Engineer: The target is a PilZ domain-containing protein from Methylomonas: MTPKDLPMIDFDELDLEIELDSLLINKRISVRYRRNDIQAMLKTRSFLFPRLFRVALLDISSKGAAIISHKKLRSNSRVSFFLQFKDGRRFTISGKVANTQAAPRYGLKFDTYQTELAEHLLHTQTDLLFG

The starting binder is a nanobody, numbered sequentially along its chain: QVQLVESGGGLVQAGGSLRLSCAASGFTDGILIMAWYRQAPGKEREWVAAILTGSSSTRYADSVKGRFTISRDNAKNTVYLQMNSLKPEDTAVYYCNVLAIAEDEYLGNYWGQGTQVTVSA

Predicted structure:
Amino acid sequence: MTPKDLPMIDFDELDLEIELDSLLINKRISVRYRRNDIQAMLKTRSFLFPRLFRVALLDISSKGAAIISHKKLRSNSRVSFFLQFKDGRRFTISGKVANTQAAPRYGLKFDTYQTELAEHLLHTQTDLLFG
Amino acid sequence: QVQLVESGGGLVQAGGSLRLSCAASGFTDGILIMAWYRQAPGKEREWVAAILTGSSSTRYADSVKGRFTISRDNAKNTVYLQMNSLKPEDTAVYYCNVLAIAEDEYLGNYWGQGTQVTVSA
Repeated sequence: MTPKDLPMIDFDELDLEIELDSLLINKRISVRYRRNDIQAMLKTRSFLFPRLFRVALLDISSKGAAIISHKKLRSNSRVSFFLQFKDGRRFTISGKVANTQAAPRYGLKFDTYQTELAEHLLHTQTDLLFG
Repeated sequence: QVQLVESGGGLVQAGGSLRLSCAASGFTDGILIMAWYRQAPGKEREWVAAILTGSSSTRYADSVKGRFTISRDNAKNTVYLQMNSLKPEDTAVYYCNVLAIAEDEYLGNYWGQGTQVTVSA
């Protein structure tokens, strides 16, 4: 199911931000976002060829991500996940490759709930206010 | 399974009142915003009123302020639009809209099928 655009609402942006933080971030509710404004890179722990390489981001949440990788990834292998938003904000996240049913699509599971990422995703989601 | 079921539309004379209802099911604590929109023939869909489910803060389009009241029943996940002092210009299909988190954890807008409101002169 693809999220639809939010309705245009004449709320103060600060009031809406406070409301959504209280309902989602403070309660640690996980939300998946499909975004096209985030560059994602993955670093594997190979000693022979430690490589940082670009991956396509399918969706992202405070707990994980779905990616497309041109490199084969092993279940449960450890990775560093790097995100850069168009606005310049960057995140570095430790995690593991989750099981997936179809290469080249992989799931990533973060080691911890990523509160600052969740806040930034929510506060920069462009579809929250629309006409 | 997410469902929005609207009711309460109909034909009414100018100056009359109607109360629209929208029952939301398949959401428990994931509803963030409940809203009403309307669309007259040949016009773009426009928002009418909204309520934030946390604070119960409400907002209204200028064209309906003082005449329409949005409210919700927390126990039933139902939103209402009380429409008083109706005018022919209020004639439209009224749509319920919910911004919510579904079980797949995606944030989404959910729309009802709409209910016709016709206000005769």

Where do they meet?

Analyst: The binder's CDR2 and nearby framework cover target Pro7 to Phe11 and the helix bearing Glu19. CDR1 touches that helix's leucines, while CDR3 reaches the target's Ser30 to Arg34 stretch and C-terminal end. All structures and binding effects here are computed, not measured. Each trial is compared with the template, the best design so far.

Engineer: Does Leu107Phe make a better or a worse binder?

Analyst: A better one, by prediction. In CDR3, leucine touches only target Leu128, whereas phenylalanine also reaches Leu24, Val31, Tyr33 and Leu122. The ring probably fills this hydrophobic patch more fully. The substitution enters the template.

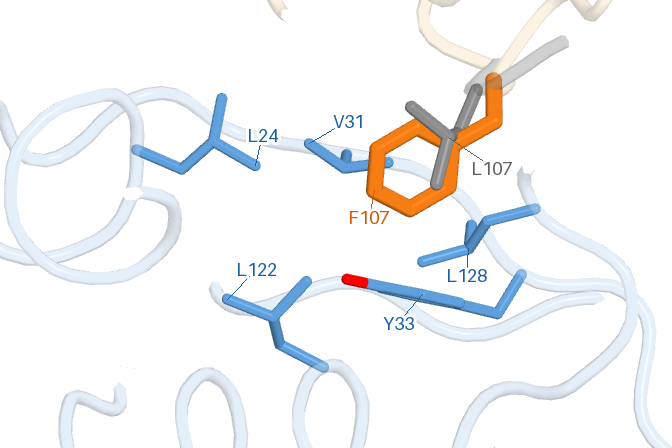
Leu107Phe beside target Leu24, Val31, Tyr33, Leu122 and Leu128, with the old side chain gray, the new one orange and target residues blue. In every panel, a dashed line is a polar contact in that particular model; the text follows the consensus of the predictions, so the two can differ.

Engineer: Should Ile33Val+Arg59Glu bind worse than the template?

Analyst: Yes, far worse in the prediction, with no reliable pose. Binder Ile33 only grazes the target, but Arg59 lies against target Phe11 and forms a salt bridge with Asp15. Glutamate may be repelled by that acidic stretch, though neither substitution is tested alone.

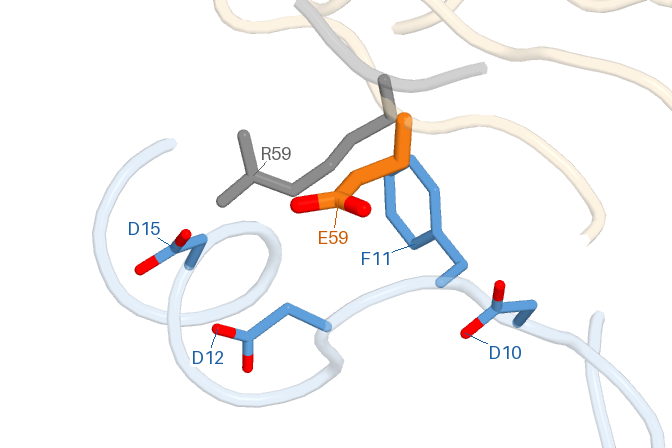
Arg59Glu near target Asp10, Phe11, Asp12 and Asp15.

Engineer: Would Leu99Lys likely compromise the hold on the target?

Analyst: Yes, a severe loss is predicted. The CDR3 leucine rests against target Leu128, and lysine leaves no dependable binding arrangement. Burying a charge at a nonpolar contact is a plausible cause.

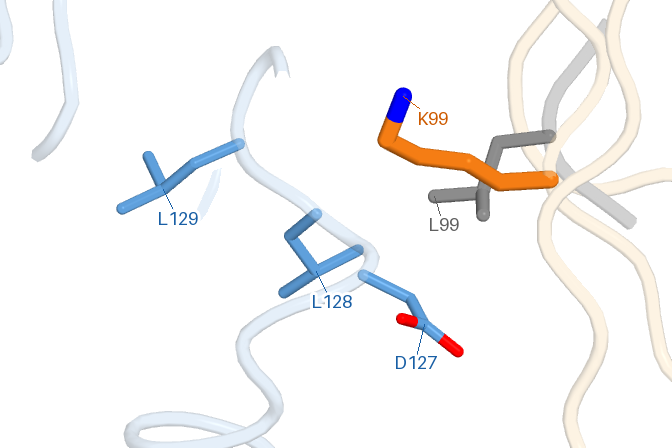
Leu99Lys near target Asp127, Leu128 and Leu129.

Engineer: Does Gly54Ile improve the binder?

Analyst: It is predicted to. The CDR2 glycine offers just a backbone hydrogen bond to target Glu19. Isoleucine keeps it and lays a side chain against Glu19, Ser22 and Leu23, probably covering helix surface that was bare. Binder Thr53 also gains a backbone bond to Glu19. This becomes the template.

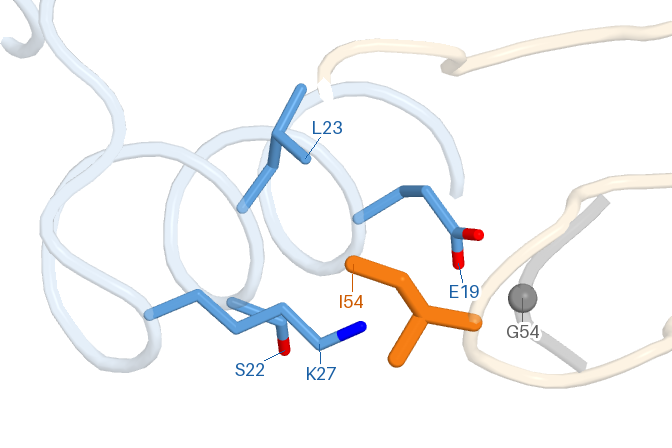
Gly54Ile beside target Glu19, Ser22, Leu23 and Lys27.

Engineer: Is Ile54Trp+Ile101Val better or worse?

Analyst: Worse, as modelled. Tryptophan touches target Glu19, Leu20 and Leu23, but loses the backbone bond to Glu19 and the Ser22 contact, and the binder shifts. In CDR3, valine retains isoleucine's contact with target Val31. The bulky ring is the likelier cause, although the pairing leaves that open.

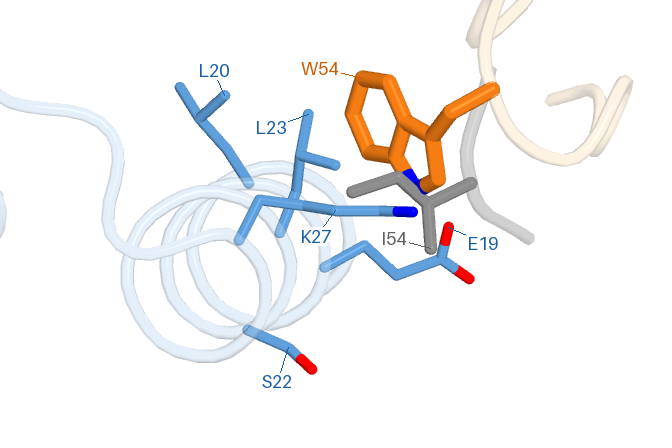
Ile54Trp beside target Glu19, Leu20, Ser22, Leu23 and Lys27.

Engineer: Should Tyr106Pro bind less well than the template?

Analyst: Yes, much less well by computation, and its placement is uncertain. The CDR3 tyrosine lies against target Arg32 and Arg34 and hydrogen-bonds to target Asp59. Proline lacks that reach and restricts the backbone, perhaps disturbing neighboring binder Glu105, which grips Arg32.

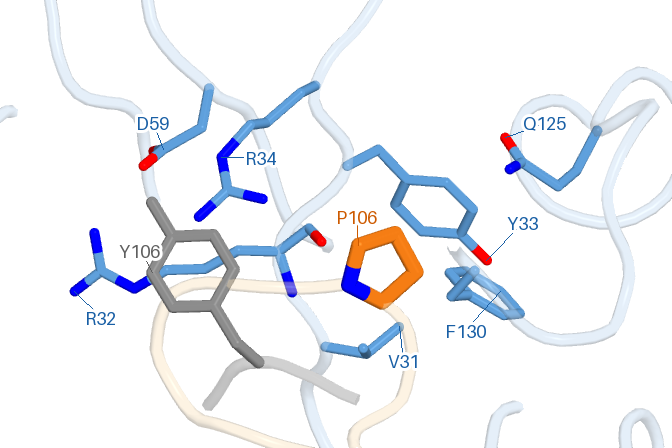
Tyr106Pro overlaid on the template's pose, near target Arg32, Arg34 and Asp59.

Engineer: Would Ser55Phe loosen the hold?

Analyst: Yes, greatly, the prediction says. The CDR2 serine bonds to target Glu19 through both backbone and hydroxyl, while phenylalanine merely touches Ser22. The binder moves, and its Thr53 and Ile54 lose their Glu19 bonds too. A small hydrogen-bond donor seems to hold this loop around the carboxylate.

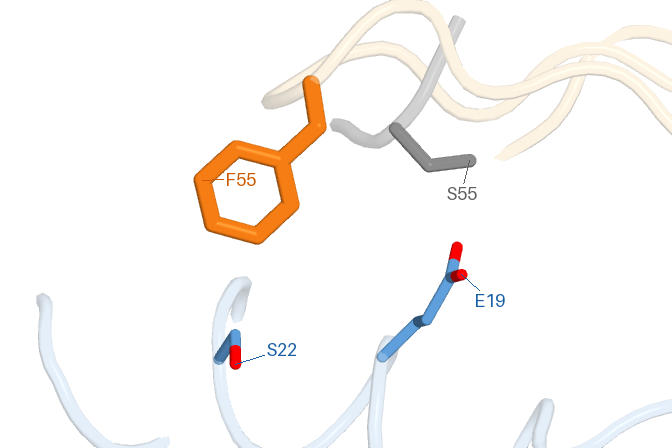
Ser55Phe beside target Glu19 and Ser22.

Engineer: Does Thr28Ile make a better binder?

Analyst: No, it is predicted to be far worse. Neither side chain at this CDR1 position makes lasting contact with the target, yet the pose changes, and binder Tyr37 and Trp47 lose target Pro7 and Asp10, respectively. The contacts do not explain why.

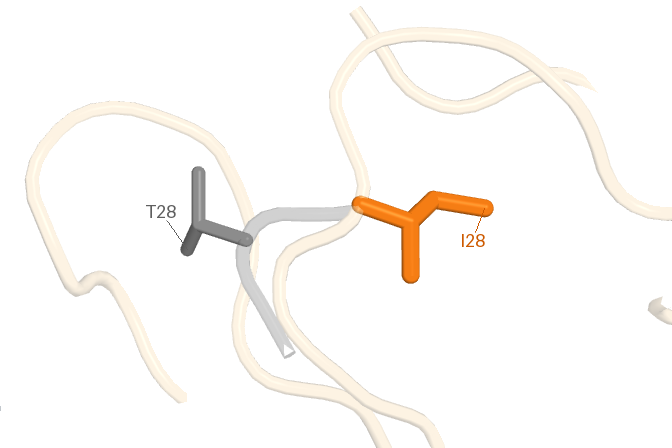
Thr28Ile, with no target residue close enough to draw.

Engineer: Which way does Ala50Leu+Ile54Val take the binder?

Analyst: Toward far weaker predicted binding. In CDR2, Ala50 touches target Ile9 and Phe11, but leucine keeps only Ile9. Valine at 54 retains Leu23 while losing Glu19 and Ser22, and the binder shifts. Crowding at 50, shorter reach at 54, or both could be responsible.

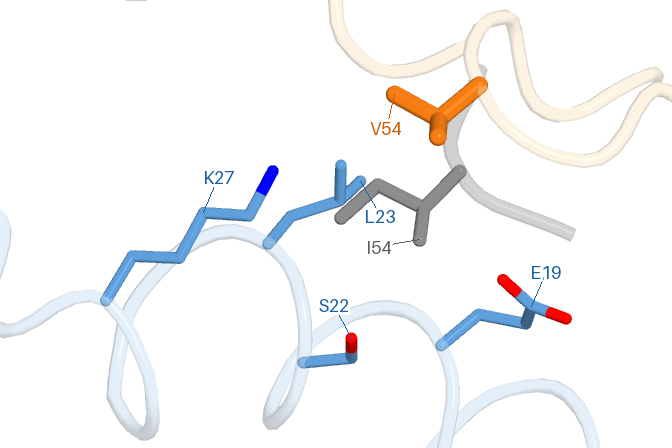
Ile54Val beside target Glu19, Ser22, Leu23 and Lys27.

Engineer: Should Asp104Gly bind worse than the template?

Analyst: Yes, far worse in the model, with no convincing pose. The aspartate's backbone hydrogen-bonds to target Arg32. Glycine could in principle do the same, so the cost may come from a floppier CDR3 or from losing negative charge near the target's arginines.

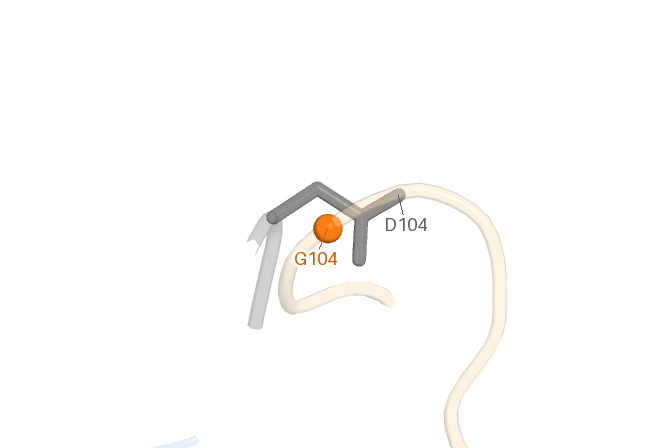
Asp104Gly, with no target residue within drawing range.

Engineer: Would Ser57Thr+Tyr106Glu compromise the hold?

Analyst: Unlikely; it is predicted to tighten. In CDR2, serine only brushes target Phe11, while threonine, with its extra methyl, sits against it. Glutamate gives up tyrosine's bond to target Asp59, but stays against Arg32 and forms a salt bridge with Arg34. So the ring is dispensable here, and an acid plausibly suits the arginines. Both substitutions join the template, their separate contributions unknown.

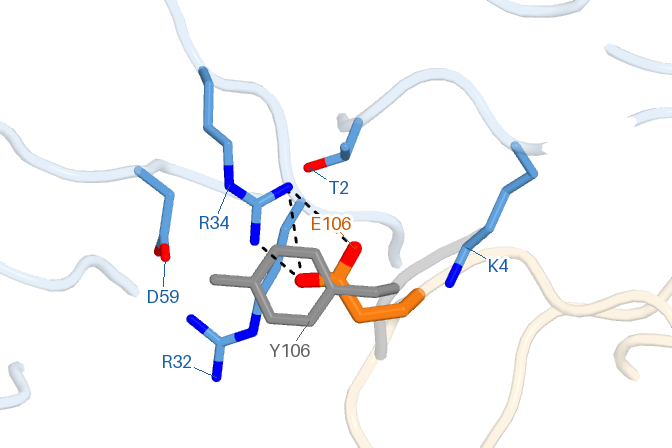
Tyr106Glu near target Arg32, Arg34 and Asp59.

Engineer: Is Asp29Ser+Ser55Gly an improvement?

Analyst: No, the prediction is far worse, and the binder has no clear placement. CDR1's Asp29 only skims target Leu23, Lys27 and Ile29. Glycine at 55 removes the hydroxyl that bonds to target Glu19. That loss would fit the phenylalanine result, but Asp29Ser may contribute.

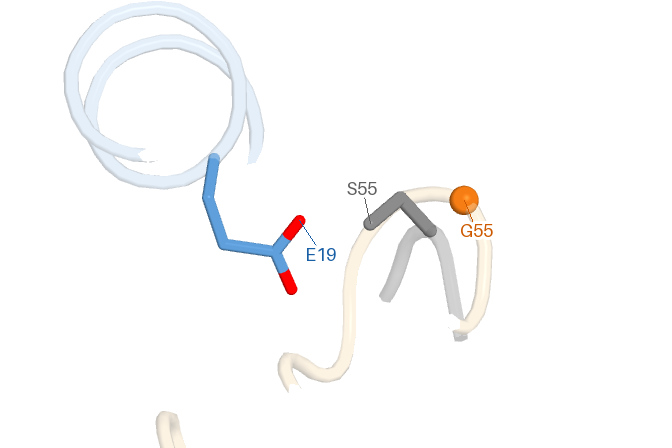
Ser55Gly overlaid on the template's pose, near target Glu19.

Engineer: Does Ser55Lys+Glu105Leu give a better or a worse binder?

Analyst: A far worse one by prediction, without a trustworthy pose. Lysine could pair with target Glu19, but may be too long to replace serine's close bond. Binder Glu105 lies along target Ser30 to Arg32, forming a salt bridge with Arg32 and a hydrogen bond with Ser61, and leucine can make neither. Either substitution could explain the loss.

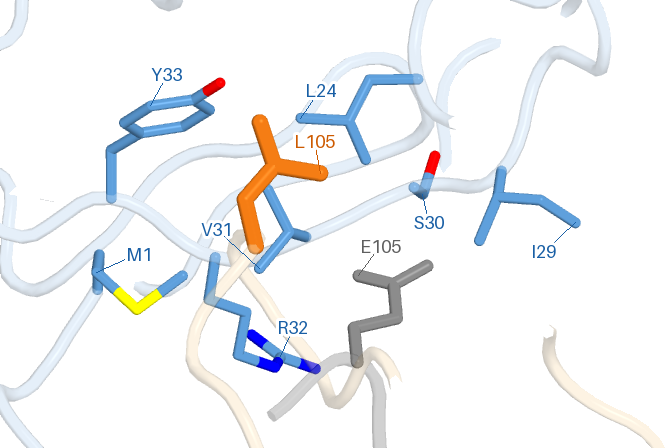
Glu105Leu overlaid on the template's pose, near target Ser30, Val31 and Arg32.

Engineer: Should Leu52Trp bind worse than the template?

Analyst: Yes, it is expected to bind far worse, and no settled pose emerges. The CDR2 leucine nestles among target Phe11, Asp15 and Glu19, where tryptophan is probably too large.

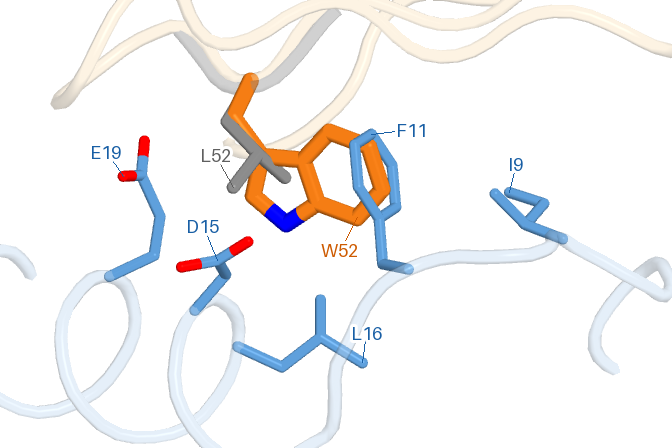
Leu52Trp overlaid on the template's pose, near target Phe11, Asp15 and Glu19.

Engineer: Would Ile51Gln+Thr53Lys weaken the hold?

Analyst: Unlikely; the computed hold strengthens. In CDR2, glutamine only grazes target Phe11, as isoleucine does, and lysine keeps threonine's backbone bond to Glu19. Elsewhere, binder Ile33 and Leu99 gain contact with target Pro7. Positive charge may suit the acidic helix, but no lysine salt bridge appears, so the contacts leave the gain largely unexplained. Both are carried forward.

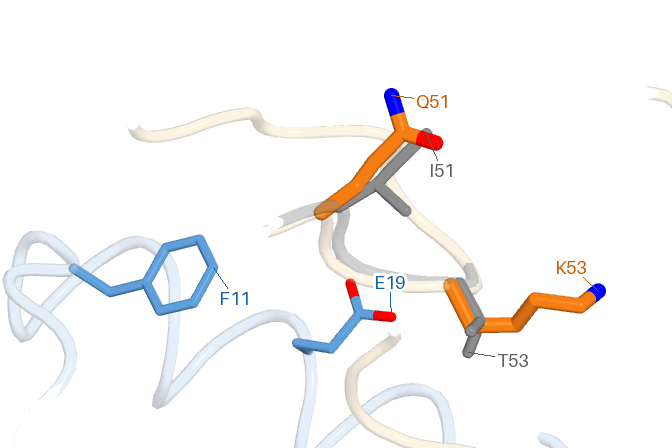
Ile51Gln+Thr53Lys near target Phe11 and Glu19.

Engineer: Does Ala35Phe make the binder better?

Analyst: No, far worse in the prediction, with no credible pose. The CDR1 alanine is just within reach of target Ile9, and that gap probably cannot take a ring.

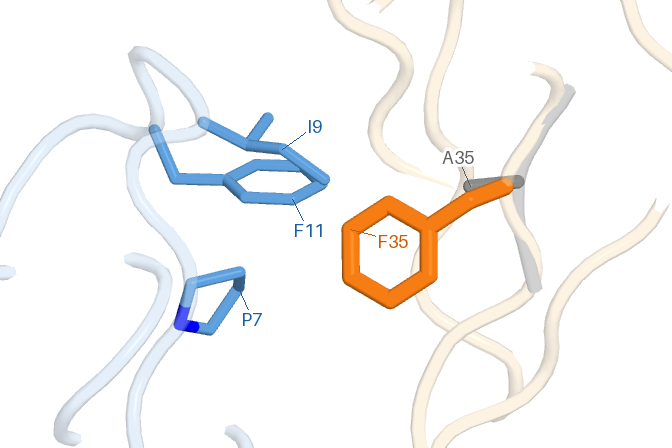
Ala35Phe overlaid on the template's pose, near target Pro7, Ile9 and Phe11.

Engineer: Which design is best overall?

Analyst: The one carrying Ile51Gln+Thr53Lys+Gly54Ile+Ser57Thr+Tyr106Glu+Leu107Phe, which has a confidently modelled interface and is predicted to bind far better than the start: QVQLVESGGGLVQAGGSLRLSCAASGFTDGILIMAWYRQAPGKEREWVAAQLKISSTTRYADSVKGRFTISRDNAKNTVYLQMNSLKPEDTAVYYCNVLAIAEDEEFGNYWGQGTQVTVSA

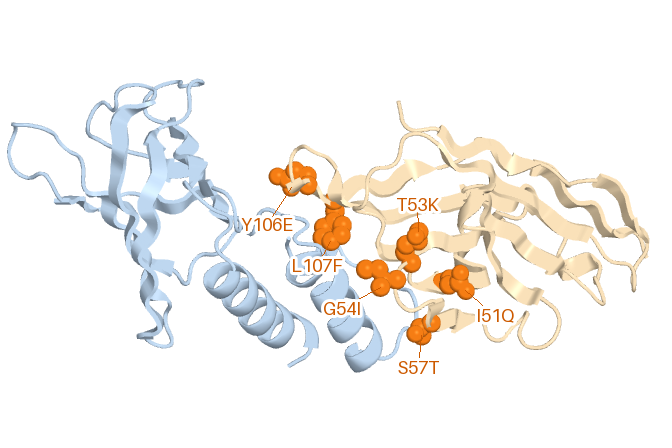
The whole final complex, with the target pale blue, the binder pale orange and side chains that differ from the start as orange spheres.

Engineer: What does this target want from a binder?

Analyst: The predictions favor a CDR2 that surrounds target Glu19 with backbone bonds from positions 53 to 55 and the hydroxyl of Ser55, while Ile54 covers the adjoining helix. Around target Ile9 and Phe11, they favor a close nonpolar fit from binder Trp47, Ala50, Leu52 and Thr57, with Arg59 facing the nearby aspartates.

In CDR3, they favor acidic residues at 104 to 106, with Glu105 and Glu106 pairing with target Arg32 and Arg34. Leucine suits 99 and phenylalanine suits 107, though the ring's partners vary, ending as target Met1, Asp5 and Val31.

They argue against bulky rings at binder positions 35, 52 and 55, lysine at 99, proline at 106, glycine at 104 and, for unclear reasons, isoleucine at 28. From paired substitutions only, they also disfavor an acid at 59, a larger residue at 50, tryptophan or valine at 54, and loss of the charge at 105.